# Designing a minibinder against a DUF306 domain

Our target is a DUF306 domain-containing protein from Alphaproteobacteria.

Target sequence: MTTALMMLAACATNGTGASPTGAASVSTLQEGEWRVENIRGAGVIDNLPATLLFGPDGRLSGNATCNRLIASYTVDGSKLTISPAGTTMMACPPALMDQERKLVDLLGKVSSYSIDHTGALVLTTTSGDKLVARR

Starting binder sequence: DSKEVEEFFKILDKFEEIAKKNGLDSALELLKEFREYGKKYKVDDPEQIRSLREMPYQIIRNALNQ

Here is the predicted structure of the unmutated complex.
């Protein structure tokens, strides 16, 4: 329906899709750097964390493990779309490069995000795979 | 080897010693992976060397949880 219905839903129902119950507001997503803990159910390499920073200007930046990453993103409610990431070109040990590829591949497939009750950022892909990050 | 590559291995020596003295076993293992990679992969691009030289510092800093 219309945007007015969404505003009316803020007045008429408390469980509208625009409400962040179970999903965080965009301000929470953008408030700080997220440290990746889990990529598609697999743990991450200790001591060299991957990080994600969602800037208020629609810029995603961070560390993909060895390389810096830069992308654009858009958000609409819980819908999140991330452009193909650019990275710097440092060659690193295979395990680190593998983690970096997994992260970059996942980011390109993200369709939504949420903040769970523990404060973790959960990114979900179109196929239902997840990334978990924390402050 | 160039002076930049020699400096990278000197940095690894220093931080491996720090990791050993502080019982940072997983950090030490990761530093050794970078050492083996540096020997096997000819890293002679100045930009690559500069980036690689920062990795030991980051690894130890993160392991100490500063």
């Amino acid at each position: 329906m219309t945007t007015a219905l969404m505003m009316l839903a803020a007045c008429a129902t408390n469980g509208t899709g625009a409400s962040p119950t179970g999903a965080a507001s965009v301000s929470t997503l953008q408030e700080g750097e997220w440290r990746v803990e889990n990529i598609r159910g697999a743990g991450v390499i200790d001591n060299l964390p991957a990080t994600l920073l969602f800037g208020p200007d629609g810029r995603l930046s961070g560390n993909a493990t060895c390389n810096r990453l830069i992308a654009s993103y858009t958000v609409d409610g819980s819908k999140l779309t991330i452009s193909p990431a650019g990275t710097t070109m440092m060659a690193c040990p295979p395990a680190l490069m593998d983690q970096e590829r997994k992260l970059v591949d996942l980011l390109g497939k993200v369709s939504s995000y949420s903040i769970d009750h523990t404060g973790a950022l959960v990114l979900t892909t179109t196929s239902g795979d997840k990334l978990v990050a924390r402050r | 080897d160039s002076k930049e590559v020699e400096e990278f291995f000197k940095i690894l020596d220093k931080f491996e010693e720090i990791a050993k003295k502080n019982g940072l076993d997983s950090a030490l293992e990761l530093l050794k992976e970078f050492r083996e990679y540096g020997k096997k992969y000819k890293v002679d691009d100045p930009e690559q060397i500069r980036s690689l030289r920062e990795m030991p510092y980051q690894i130890i800093r993160n392991a100490l949880n500063q």

Every structure and every verdict on binding here comes from prediction rather than measurement.

## Round 1

We begin by changing the binder's phenylalanine 9 to tyrosine, asparagine 22 to tyrosine, phenylalanine 34 to arginine and arginine 53 to alanine. The predicted effect is negative, so the starting design remains our incumbent.

Only Phe34 has steady contacts beforehand, against the target's Leu48, Cys92, Pro93 and Leu96. A charge plausibly suits that greasy patch poorly, though the variant cannot be placed reliably and the other substitutions may contribute.

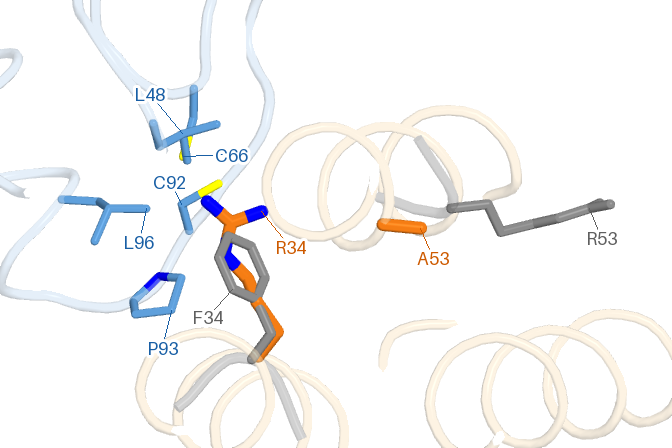
Phenylalanine 34 to arginine and arginine 53 to alanine are overlaid on the earlier pose, with old side chains gray, new ones orange, and target Leu48, Cys92, Pro93 and Leu96 blue. Dashes in these pictures mark polar contacts in a single prediction; the discussion ignores those that don't recur across predictions.

## Round 2

Next come tyrosine 41 to isoleucine and methionine 55 to leucine. The pair is predicted to improve binding, and we carry both forward.

Leu55 keeps methionine's contacts with the target's Leu48 and Met90 and adds Cys66. Meanwhile, position 41 lets go of target Ala91, and binder Phe34 loses target Cys92. The branched, less flexible leucine may fit its hydrophobic surroundings better, but we cannot separate the two substitutions.

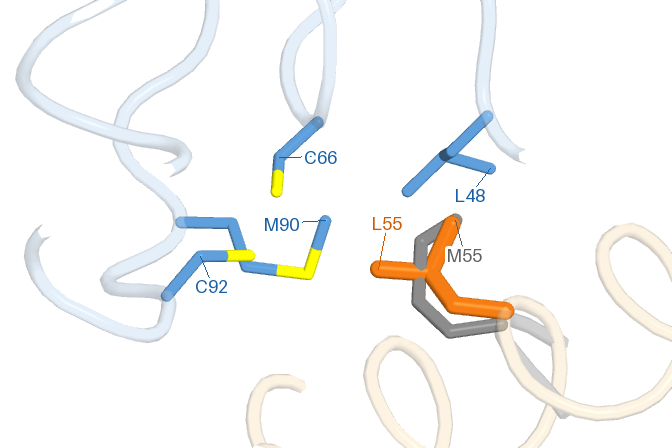
Methionine 55 to leucine is shown beside target Leu48, Cys66, Met90 and Cys92.

## Round 3

Now we take phenylalanine 34 to tyrosine, asparagine 62 to histidine and alanine 63 to isoleucine. This is predicted to destabilize the complex greatly, and the incumbent stays.

In the incumbent, Phe34 rests on target Pro93 and Leu96, while Asn62 hydrogen-bonds to the backbone of target Asn47. Burying a hydroxyl or disturbing that bond could be costly, although we have no dependable model of the new contacts.

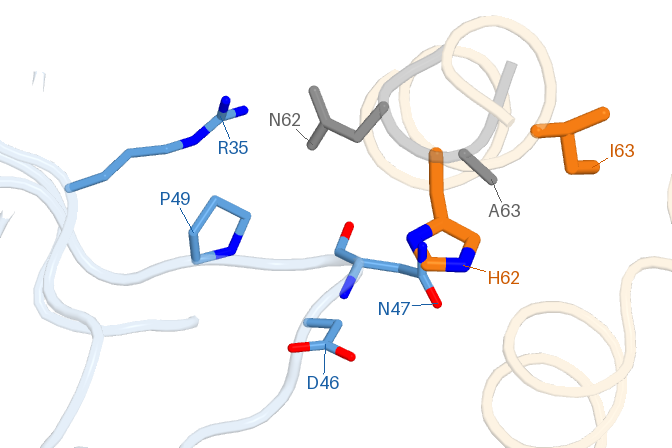
Asparagine 62 to histidine and alanine 63 to isoleucine are superimposed on the earlier pose near target Asp46, Asn47 and Pro49.

## Round 4

Here we change tyrosine 37 to tryptophan and glutamine 48 to asparagine. The predicted effect is strongly negative, so neither is kept.

Binder Tyr37 lies along target Ala91, Cys92 and Pro93, and binder Gln48 hydrogen-bonds to that alanine's backbone. Both substitutions therefore alter residues holding the same loop, but without a trustworthy arrangement for the variant, we cannot say which matters.

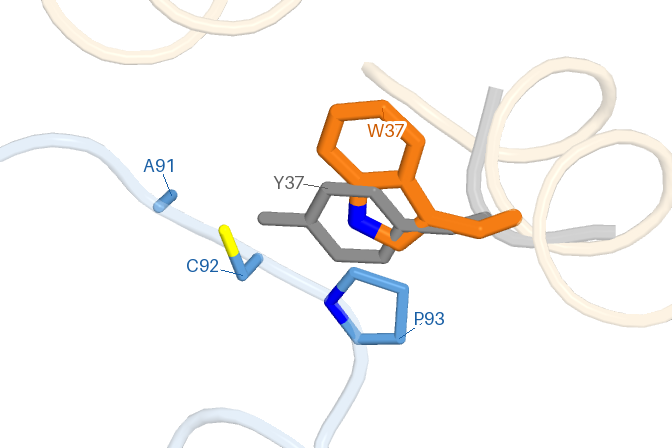
Tyrosine 37 to tryptophan appears with target Ala91, Cys92 and Pro93.

## Round 5

This round combines serine 2 to lysine, tyrosine 37 to tryptophan, glutamine 48 to asparagine and serine 51 to asparagine. The set is predicted to impair binding severely and is dropped.

Beyond the previous pair, it changes Ser51, which leans on target Met90, and Ser2, which has no lasting partner. The variant's placement is again uncertain, leaving the cause open.

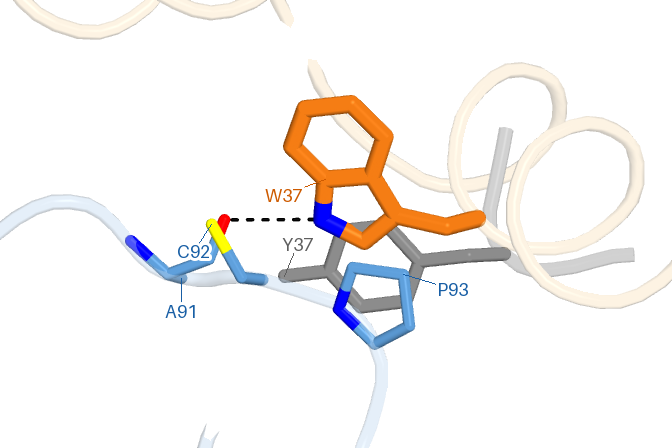
Target Ala91, Cys92 and Pro93 are drawn around tyrosine 37 to tryptophan.

## Round 6

We try aspartate 1 to serine, aspartate 25 to asparagine and tyrosine 37 to tryptophan. The incumbent stands, because these are predicted to destabilize the complex sharply.

Of the original residues, only Tyr37 consistently touches the target. It is tempting to blame the larger ring, but two negative charges disappear as well, and no reliable complex emerges to distinguish these explanations.

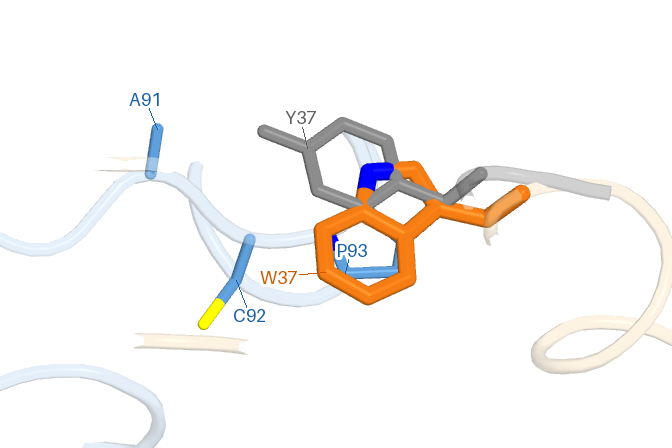
This view shows tyrosine 37 to tryptophan by target Ala91, Cys92 and Pro93.

## Round 7

Consider glutamate 33 to tryptophan, leucine 52 to tryptophan and isoleucine 59 to tyrosine. Their predicted effect is large and negative, and we keep none.

The incumbent's Leu52 sits against target Cys92 and its Ile59 against Leu48, while its Glu33 grazes Pro93, Ala95 and Leu96. Three bulky aromatics may overcrowd this face, though their actual positions are unresolved.

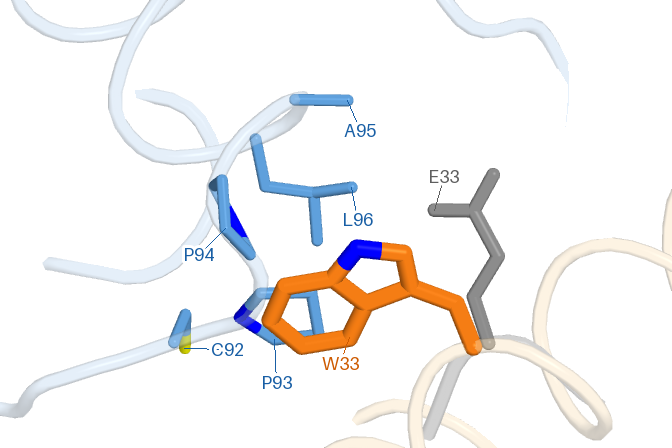
Glutamate 33 to tryptophan is laid onto the earlier pose beside target Cys92 through Leu96.

## Round 8

The substitutions are alanine 27 to glutamate, leucine 55 to phenylalanine, glutamine 58 to aspartate and asparagine 62 to leucine. They are predicted to impair binding greatly, leaving the incumbent in place.

A leucine side chain cannot reproduce Asn62's hydrogen bond to target Asn47. Phenylalanine also needs more room where Leu55 meets target Leu48, Cys66 and Met90, and two acids arrive at the rim. Any of these could explain why the variant has no convincing placement.

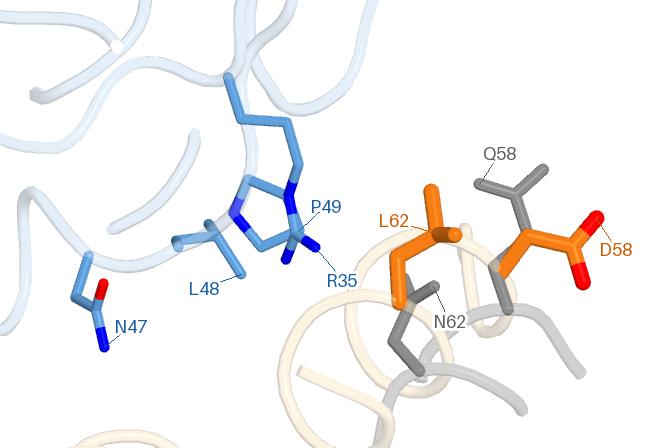
Asparagine 62 to leucine and glutamine 58 to aspartate appear with target Arg35, Asn47, Leu48 and Pro49.

## Round 9

We pair tyrosine 37 to tryptophan with glutamine 58 to leucine. The predicted effect is heavily negative, and both are discarded.

Binder Gln58 only brushes target Asn47 and Leu48, whereas binder Tyr37 covers the loop from Ala91 to Pro93. With the new geometry in doubt, those contacts do not explain the loss.

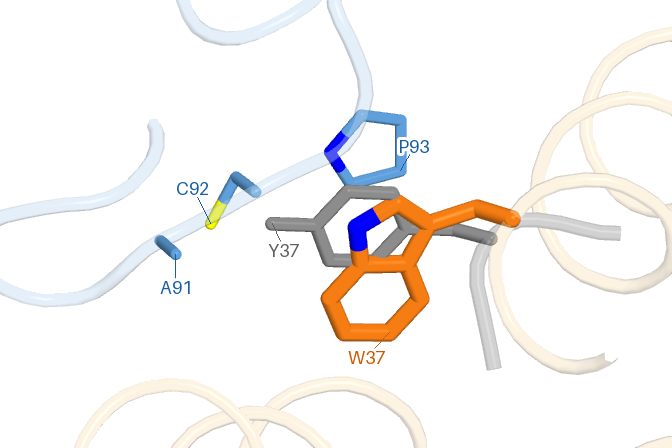
Tyrosine 37 to tryptophan is pictured against target Ala91, Cys92 and Pro93.

## Round 10

Now tyrosine 37 to tryptophan comes with isoleucine 59 to valine. This combination is predicted to destabilize the complex markedly, so the incumbent holds.

Valine is one carbon smaller and might loosen the packing of binder Ile59 on target Leu48. That remains a guess, since the variant settles into no clear binding mode.

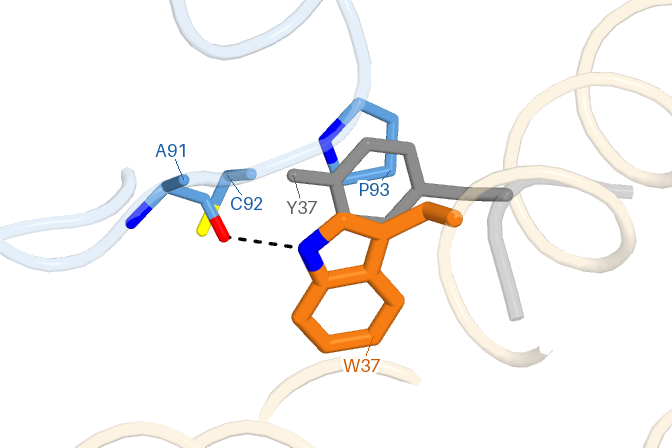
Target Ala91, Cys92 and Pro93 accompany tyrosine 37 to tryptophan.

## Round 11

We try tyrosine 37 to tryptophan, valine 43 to isoleucine, glutamate 47 to aspartate and proline 56 to valine. These are predicted to improve binding greatly, and all four enter the incumbent.

Trp37 retains target Ala91, Cys92 and Pro93 and reaches Pro94, while binder Glu33 now settles against Pro93. Broad aromatic rings generally stack well on prolines. The other three positions make no persistent target contact, before or after.

Notice that the same tryptophan appears in five rejected variants, so its value seems to depend on its company. Replacing Pro56 restores a backbone hydrogen-bond donor in the binder's third helix and may steady the binding face, but no variant tests that alone.

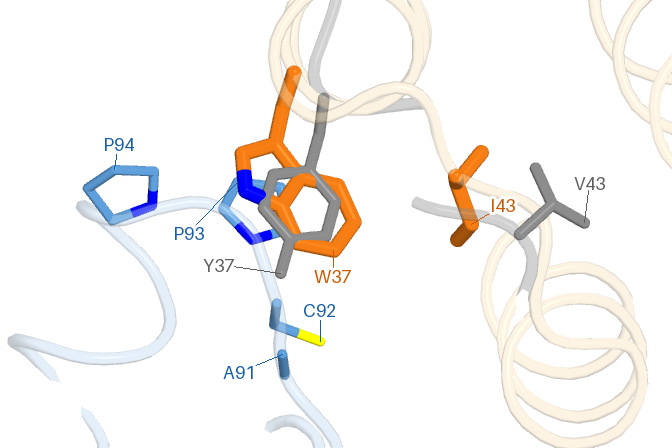
Tyrosine 37 to tryptophan and valine 43 to isoleucine are shown with target Ala91 through Pro94.

## Round 12

Next are leucine 30 to arginine, phenylalanine 34 to histidine, isoleucine 59 to leucine and alanine 63 to serine. The predicted effect is strongly negative, and none survives.

The incumbent puts Leu30 on target Ile45, Phe34 on target Pro93 and Leu96, and Ile59 on target Leu48. Arginine and histidine probably bring too much polarity to this surface, although the variant's contacts cannot be established.

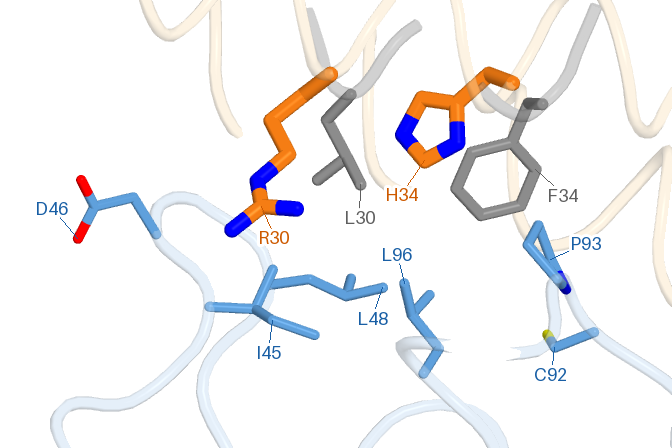
Leucine 30 to arginine and phenylalanine 34 to histidine are overlaid on the earlier pose near target Ile45, Leu48, Pro93 and Leu96.

## Round 13

We change asparagine 22 to histidine, glutamine 48 to asparagine and serine 51 to asparagine. The trio is predicted to stabilize the complex, giving us a new incumbent.

Where Gln48 only skims target Ala91, Asn48 hydrogen-bonds to its backbone and nestles against it and Met90. Binder Asn51 keeps serine's contact with Met90 and adds a hydrogen bond to the backbone of target Cys66. Position 22 stays out of contact.

Packing shifts too: binder Leu30 and Phe34 gain target Leu48, binder Leu52 gains Cys92, and binder Leu55 loses Leu48 and Met90. Short amides seem to suit the exposed backbone here, but both also appear in round 5, so any benefit probably depends on the surrounding sequence.

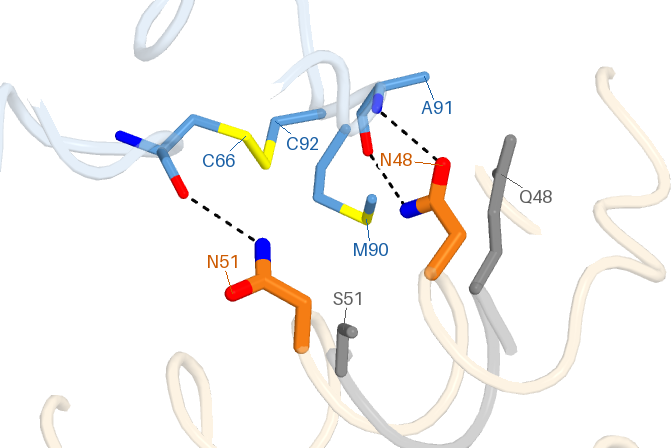
Glutamine 48 to asparagine and serine 51 to asparagine appear beside target Cys66, Met90, Ala91 and Cys92.

## Round 14

Here we have isoleucine 43 to glutamate, leucine 52 to methionine, leucine 55 to aspartate and alanine 63 to lysine. They are predicted to impair binding severely, so we set them aside.

Binder Leu52 and Leu55 cover target Cys92 and Cys66 respectively, and the backbone of binder Ala63 hydrogen-bonds to target Asn47. Burying aspartate's charge is a plausible culprit, but there is no reliable structure to check.

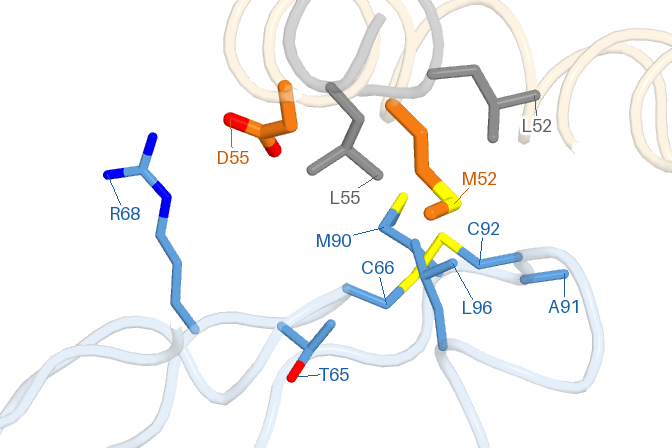
Leucine 55 to aspartate and leucine 52 to methionine are superimposed on the earlier pose near target Cys66, Met90 and Cys92.

## Round 15

We take serine 2 to lysine and glutamate 29 to lysine. The predicted effect is negative, and the incumbent remains.

Neither position holds onto the target in either design, and binder Gln66 even gains a hydrogen bond to target Asn47. The binder's net charge shifts in the positive direction, but the contacts do not explain the result.

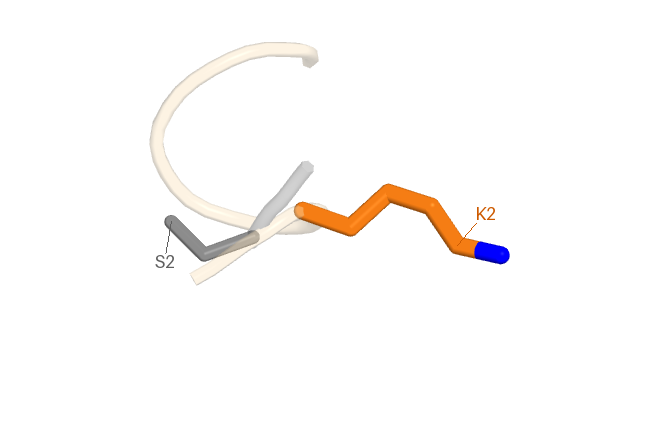
Serine 2 to lysine is shown with no target residue near enough to draw.

## Round 16

Now come serine 26 to asparagine, alanine 27 to glycine, leucine 52 to glutamate and glutamate 54 to phenylalanine. These are predicted to destabilize the complex greatly and are not adopted.

Glutamate puts a charge where Leu52 meets target Cys92, while glycine may loosen the binder's second helix near target Asn47. Both are inferences, because the variant's position on the target is unclear.

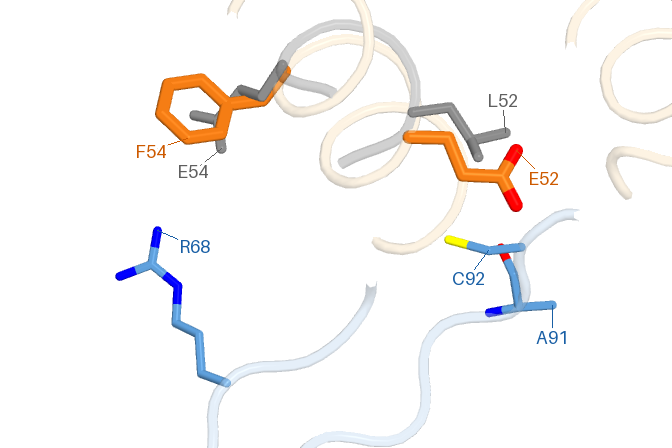
Leucine 52 to glutamate and glutamate 54 to phenylalanine are laid onto the earlier pose beside target Arg68, Ala91 and Cys92.

## What this target wants

Our best design carries the substitutions of rounds 2, 11 and 13, which together are predicted to improve binding greatly over the start.

Final binder sequence: DSKEVEEFFKILDKFEEIAKKHGLDSALELLKEFREWGKKIKIDDPDNIRNLRELVYQIIRNALNQ

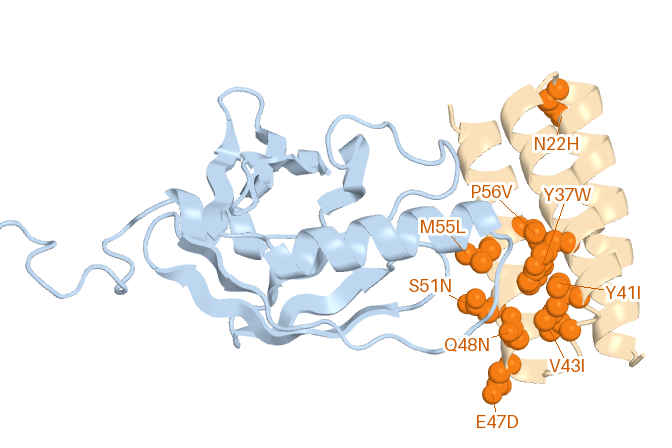
The whole final complex shows the target in pale blue and the binder in pale orange, with side chains that differ from the start as orange spheres.

The predictions favor a hydrophobic center flanked by hydrogen bonds to the target's loops. On the binder's second helix, that means aliphatic Leu30 against target Ile45 and Leu48, a nonpolar ring at 34 against Leu48, Pro93 and Leu96, and a broad aromatic at 37 over Ala91 through Pro94. Tryptophan is favored there only in designs that also carry Ile43, Asp47 and Val56.

On the third helix, they favor medium-sized aliphatic side chains at 52, 55 and 59, facing target Cys92, Cys66 and Leu48 respectively. Asparagines at 48, 51 and 62 supply hydrogen bonds to the target backbone at Ala91, Cys66 and Asn47.

They disfavor combinations that put charged or polar groups at binder positions 30, 34, 52 or 55, add aromatic bulk at 52, 55 or 59, or replace Asn62. Since every round changes several residues, these are predicted preferences for combinations, and a substitution rejected in one setting may deserve a try in another.